Student: The target is a MazG-like nucleotide pyrophosphohydrolase from unclassified Caudoviricetes.

Target sequence: MAVNFSTDDILDLRDLAETAREASAILEDDEQDESEKEDAKETLEALASMLSDMGYSVEALEEDAVADELQSIGNNYECTLIAESHFQSYCEELCEDLGYLPKDLPAFLSNNINWSGVADDLKDDYNEVELDGETYFIRSF

Starting minibinder: QLFENLTPEERIALIIKTREQIAKVKDLIADAIEEIEEAEERGASEEEQERNRERFLRLRDHLDYKIKKLEKLL

This is the structural model for those sequences.
């Protein structure tokens, strides 16, 4: 298994920055075998490709370039990646959190909300990125 | 893209609305923090504590988004 970031529905760019730092440390460690170094290289290349989807061009294997960019974006702009398969559930939970649904909404109404339509409308605020073959959404900044 | 081609009147209205939304989200965040503290005090299940943290994080992320939206409008 060359690259395995997480199967979590929600990822944080700052956690991915730590993953990138760990991968860079492996590449610099003469005691790591070639398989571990190849996995680390693929990790950095996957993260650099994701950054490219976001409009950031970094050299994947340049020392700390990937990690520093992920950390900077997560600290200063936006840190949360939402898996495509979870995006509708995320939107439902956010609408509830924000109080957009009346507390006494009867079940026959709440159960018939067009949540896929709500999610489609909310996607306008997000960019689509790919990480390790999985699609994620991150808010546009 | 979001704010392209707004008239001055539309821009002012959106600024006012965004400020109101920010104030409301700040209140919701305060409520979420209180809920986290209360759940910890009564020994709530790990599942409830995780849901509370997730709610707080969604609200915080939404506040950051609204603040950035306001900055672009100003």
């Amino acid at each position: 298994m060359a690259v395995n970031f997480s199967t979590d529905d929600i990822l944080d760019l700052r956690d991915l920055a730590e993953t990138a730092r760990e991968a860079s440390a492996i590449l610099e460690d003469d005691e790591q075998d070639e398989s571990e170094k190849e996995d680390a290289k693929e990790t950095l290349e996957a993260l650099a490709s994701m950054l490219s989807d976001m409009g950031y061009s970094v050299e994947a294997l340049e020392e700390d370039a990937v990690a520093d960019e992920l950390q900077s974006i997560g600290n200063n702009y936006e840190c949360t990646l939402i898996a495509e398969s979870h995006f509708q559930s995320y939107c439902e939970e956010l609408c509830e959190d924000l109080g957009y649904l009346p507390k006494d909404l009867p079940a026959f109404l709440s159960n018939n909300i067009n949540w896929s339509g709500v999610a489609d409308d909310l996607k306008d605020d997000y960019n689509e990125v790919e990480l390790d073959g999985e699609t994620y959404f991150i808010r546009s900044f | 893209q979001l704010f392209e081609n707004l008239t001055p009147e539309e821009r002012i209205a959106l600024i006012i609305k965004t400020r109101e939304q920010i104030a409301k989200v700040k209140d919701l965040i305060a409520d979420a923090i209180e809920e986290i503290e209360e759940a910890e005090e009564r020994g709530a299940s790990e599942e409830e504590q995780e849901r509370n943290r997730e709610r707080f994080l969604r609200l915080r992320d939404h506040l950051d988004y609204k603040i950035k939206k306001l900055e672009k409008l100003l």

All structures and binding effects here come from computation, not measurement.

What do the binder mutations R55S, D61F and K72L do in the first round?

Tutor: Predicted affinity decreases, so the starting design stays. Neither version has a reliable placement on the target, so contacts cannot explain the difference.

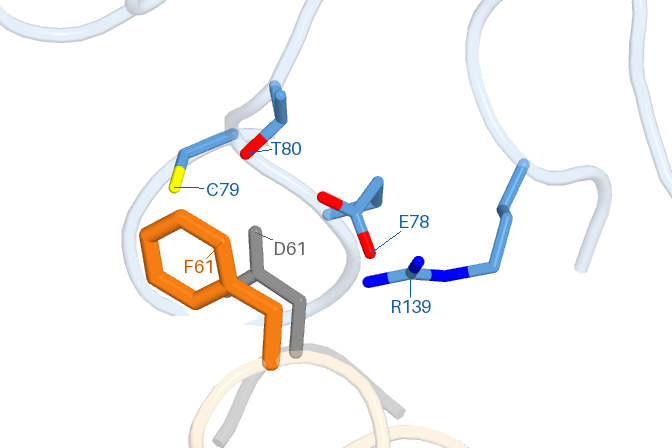
D61F near target E78, C79, T80 and R139, with the old side chain gray, the new one orange and target residues blue. Each close-up shows one of several predicted models, with close polar atoms joined by dashes; the description keeps to bonds found in a majority of the models.

Student: What about K24N, in the binder's first helix?

Tutor: It lowers predicted affinity and is dropped. The binder's placement remains uncertain.

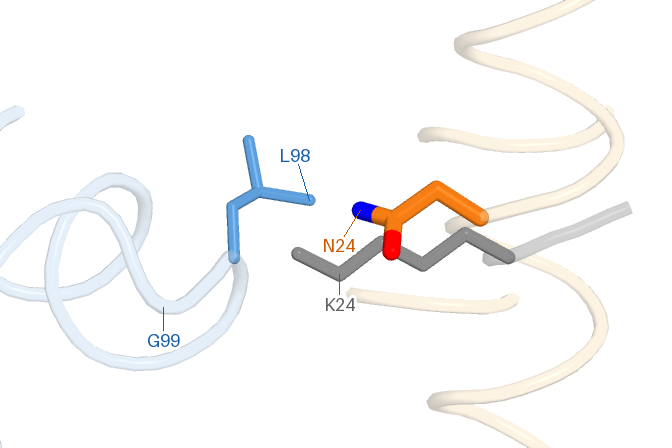
K24N beside target L98 and G99.

Student: And H62V, in the second helix?

Tutor: Predicted affinity decreases again, with no dependable interface to interpret. Histidine stays.

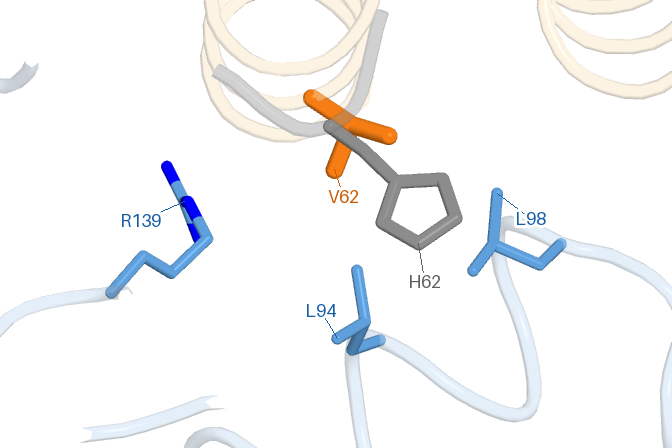
H62V near target L94, L98 and R139.

Student: How do R55P and R60H fare?

Tutor: They decrease predicted affinity, leaving the start as the best design so far. Proline can disrupt a helix, but with paired mutations and an unsettled placement, that is only a guess.

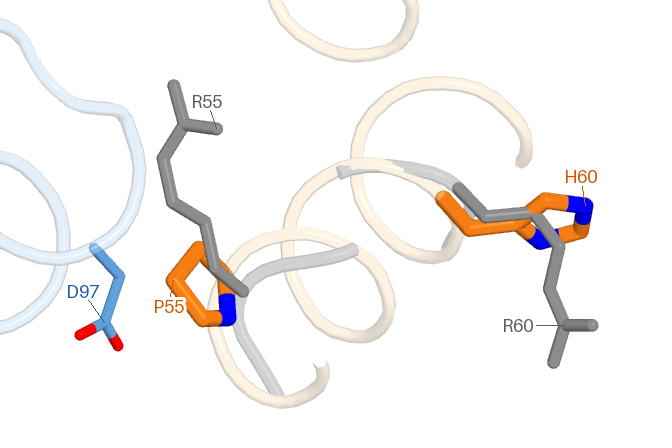
R55P and R60H near target D97, with the old binder overlaid on the new pose.

Student: What happens with L2K, F3L and H62F?

Tutor: Predicted affinity increases, and all three carry forward. The binder now has a credible placement, with its F62 against target L94 and L98, while its K2 and L3 make no lasting contact. Phenylalanine plausibly suits those greasy leucines better than the more polar histidine, though this round doesn't isolate it.

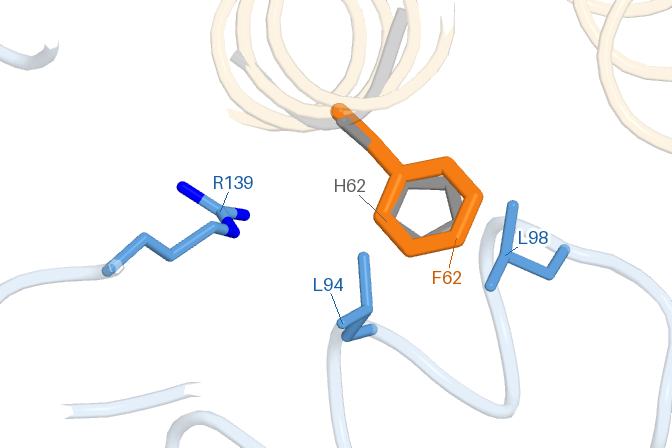
H62F near target L94, L98 and R139.

Student: Next, L28F, L59Y and K68V?

Tutor: Predicted affinity decreases sharply, and the set is discarded. Before, binder L28 rests against target L98, binder L59 against target D97, and binder K68 against target N76 and Y77, hydrogen bonding to the latter's backbone. Afterward, the binder cannot be placed reliably. The larger rings may crowd the interface, and valine's side chain cannot make that bond.

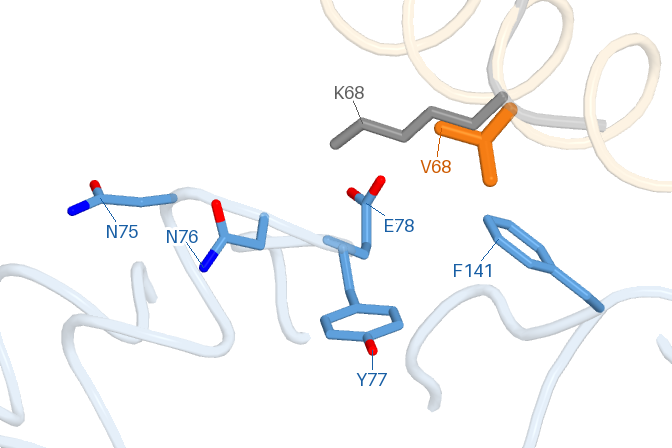
K68V overlaid on the earlier pose, near target N76, Y77 and F141.

Student: What about R55K, Y65A and K72R?

Tutor: There is a decrease in predicted affinity, so none is kept. Binder position 55 still touches target D97 but loses its salt bridge. Alanine at 65 still meets target R139, but gives up tyrosine's contact with target F141 and its hydrogen bond to the target's S140 backbone. Arginine at 72 only grazes F141, where lysine lies against it. Any of these losses could matter.

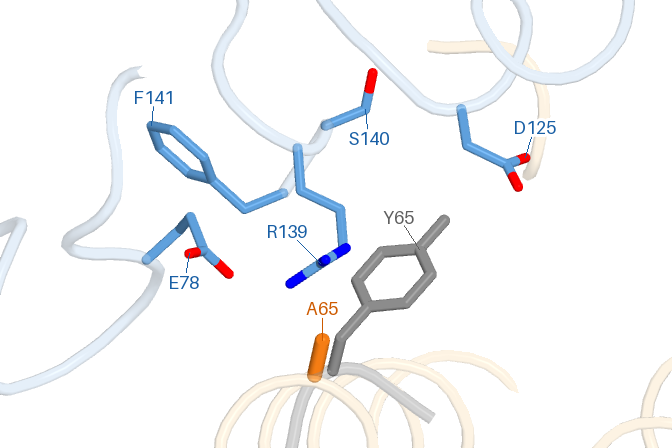
Y65A near target R139, S140 and F141.

Student: And Q21H, F62M and K72L?

Tutor: Together they cause a large decrease in predicted affinity and are rejected. In the best design so far, Q21 brushes target Y100, F62 sits against target L94 and L98, and K72 meets target F141. The variant has no trustworthy placement. Flexible methionine may replace the flat ring poorly, but the other mutations could share the blame.

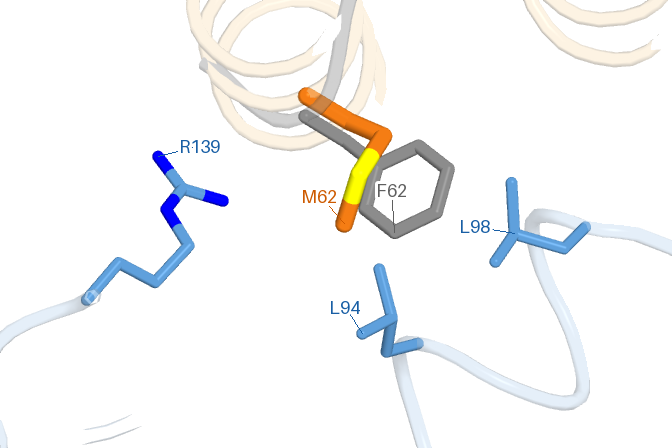
F62M near target L94, L98 and R139.

Student: What does K69M do alone?

Tutor: It increases predicted affinity and is kept. Lysine at this second-helix position has no consistent partner, whereas methionine lies against target F141. An uncharged, hydrophobic side chain probably suits that aromatic ring better.

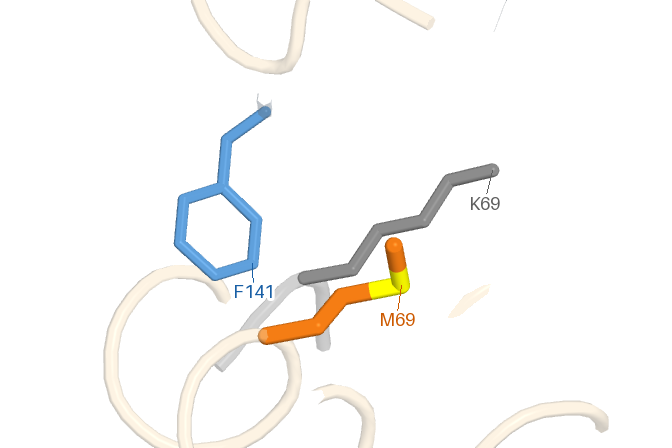
K69M beside target F141.

Student: How about D27V?

Tutor: Predicted affinity is essentially unchanged, so aspartate stays. Neither side chain at this first-helix position engages the target steadily.

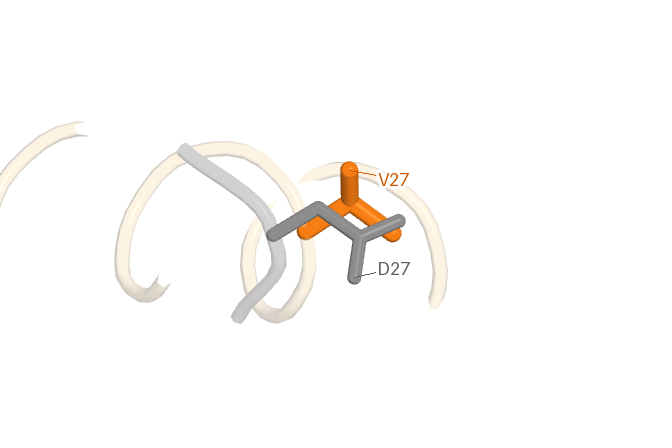
D27V, with no target residue close enough to draw.

Student: What comes of Q1S and K72A?

Tutor: Predicted affinity increases, and both carry forward. In the binder's opening loop, Q1 only skims target D124 and D125, while S1 hydrogen bonds to the backbone of target F141. Binder K2 also gains a salt bridge to target D125, and alanine at 72 preserves the contact with F141. A better-seated loop may explain the gain, but the mutations aren't tested separately.

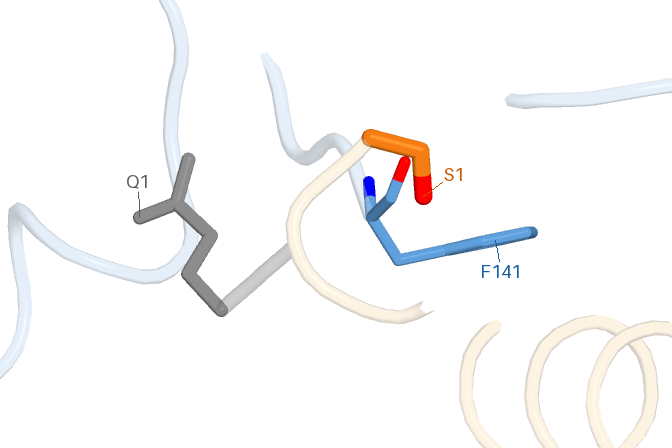
Q1S near target F141, with the old binder overlaid on the new pose.

Student: And L28K?

Tutor: Predicted affinity holds about level, and leucine is retained. Both residues lean on target L98, perhaps because lysine's hydrocarbon stem can stand in for leucine.

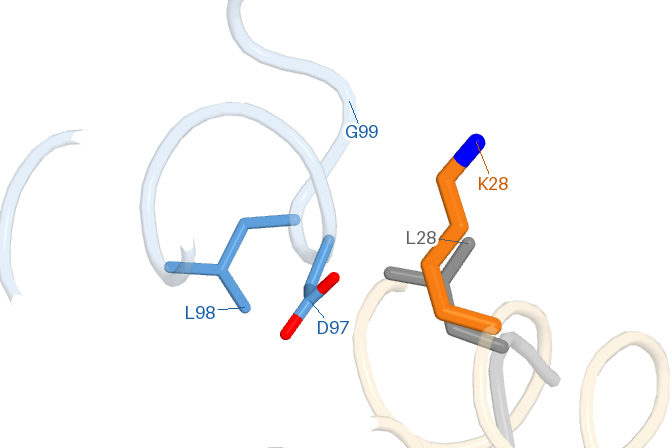
L28K near target D97, L98 and G99.

Student: What about V25A, on the same helix?

Tutor: This one increases predicted affinity and joins the best design so far. Valine makes glancing contact with target L98 and alanine makes no stable contact, so the contacts don't explain the gain.

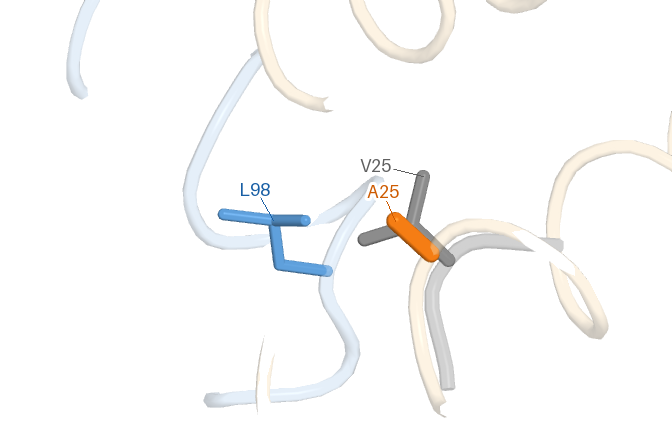
V25A beside target L98.

Student: How does E38D fare?

Tutor: It makes no appreciable difference to predicted affinity and isn't adopted. It preserves the charge at a first-helix position where neither residue has a regular target partner.

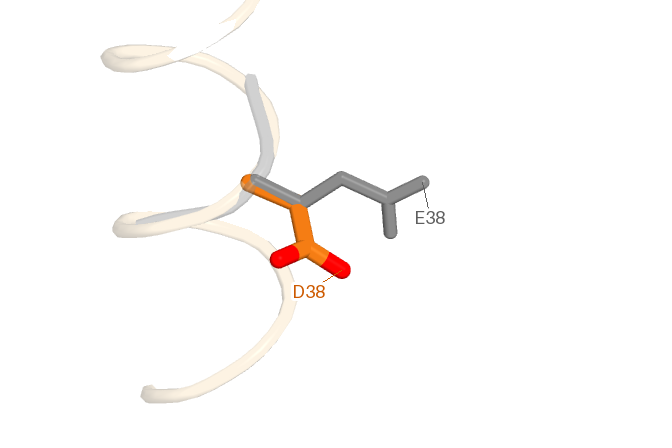
E38D, with no target residue close enough to draw.

Student: What do R55K, R58K and F62Q do?

Tutor: Predicted affinity decreases steeply, so all are dropped. Beforehand, binder R55 touches target D97, while binder R58 lies along target Y90 and E93 and forms salt bridges with E93 and D97. The variant's placement is uncertain. Lysine may span two acids less well than arginine's broad charged group, and polar glutamine probably suits target L94 and L98 less well than phenylalanine.

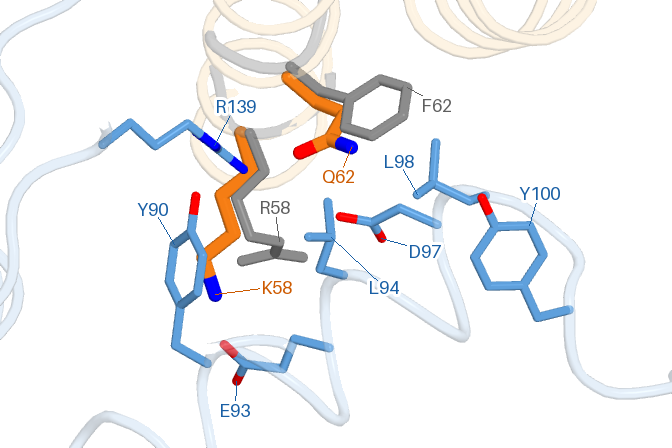
R58K and F62Q overlaid on the earlier pose, near target Y90, E93, L94, D97 and L98.

Student: And a round with L3F, R58S and D61N?

Tutor: It also brings a large decrease in predicted affinity, and nothing is kept. In the best design so far, L3 contacts target F141, R58 bridges the two target acids, and D61 hydrogen bonds to target T80. No convincing placement survives the changes. Serine is short and uncharged, so losing the salt bridges is a plausible cause, though not an isolated one.

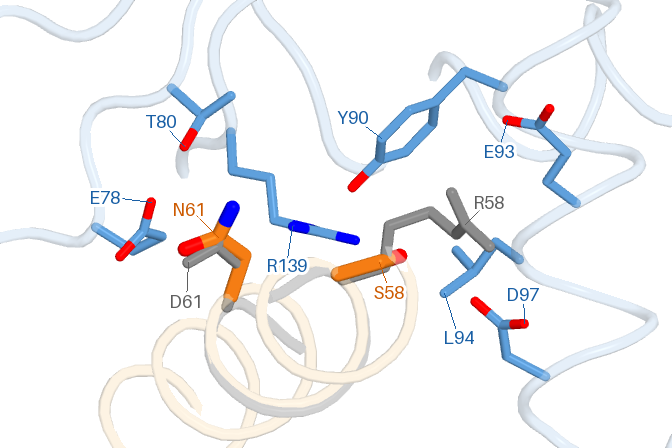
R58S and D61N overlaid on the earlier pose, near target E78, T80, E93 and D97.

Student: What about D61N paired with E50A?

Tutor: Predicted affinity decreases, so neither carries forward. Binder position 50 has no persistent contact either way. Asparagine at 61 keeps the hydrogen bond to target T80 and removes a negative charge near target E78, and binder R60 is no longer close to the similarly charged target R14. That sounds helpful, but binder F62 loses contact with target L94, which may outweigh the relief.

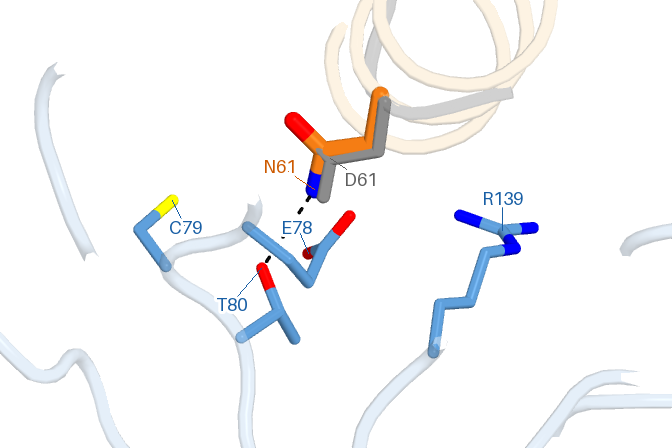
D61N near target E78, C79, T80 and R139.

Student: Which design is best overall?

Tutor: The one carrying Q1S, L2K, F3L, V25A, H62F, K69M and K72A. Its predicted affinity is far above the start's, and its interface is modelled with confidence.

Final sequence: SKLENLTPEERIALIIKTREQIAKAKDLIADAIEEIEEAEERGASEEEQERNRERFLRLRDFLDYKIKMLEALL

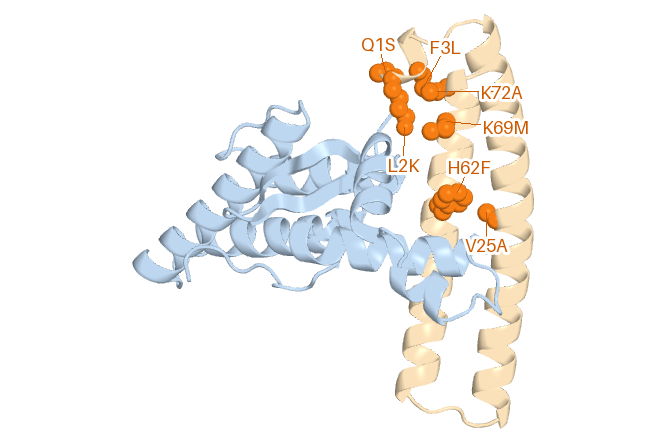
The whole final complex, with the target pale blue, the binder pale orange and side chains that differ from the start as orange spheres.

Student: So what does this target want from a binder?

Tutor: The predictions favor an interface carried mainly by the binder's second helix. Phenylalanine at 62 covers target L94 and L98, arginine at 58 pairs with target E93 and D97, and binder R55 and L59 also meet D97. Tyrosine at 65 lies against target D125, R139 and F141, hydrogen bonding to D125 and the S140 backbone. Binder D61 hydrogen bonds to target T80.

Target F141 is also surrounded by hydrocarbon from binder L3, A72 and K68, the last of which reaches target Y77 too. Methionine is favored over lysine at binder position 69, although neither its contact with F141 nor that of binder S1 persists in the final model. At the edges, binder K2 supplies a positive charge for target D125, binder K24 hydrogen bonds to the backbone of target L98, and either leucine or lysine at binder position 28 can rest against L98.

The predictions disfavor sets of mutations that replace binder R58, F62, Y65 or K68, though each of those lessons comes from combined changes. They also caution against assuming that removing a like-charge pair will help when hydrophobic contact is lost along with it.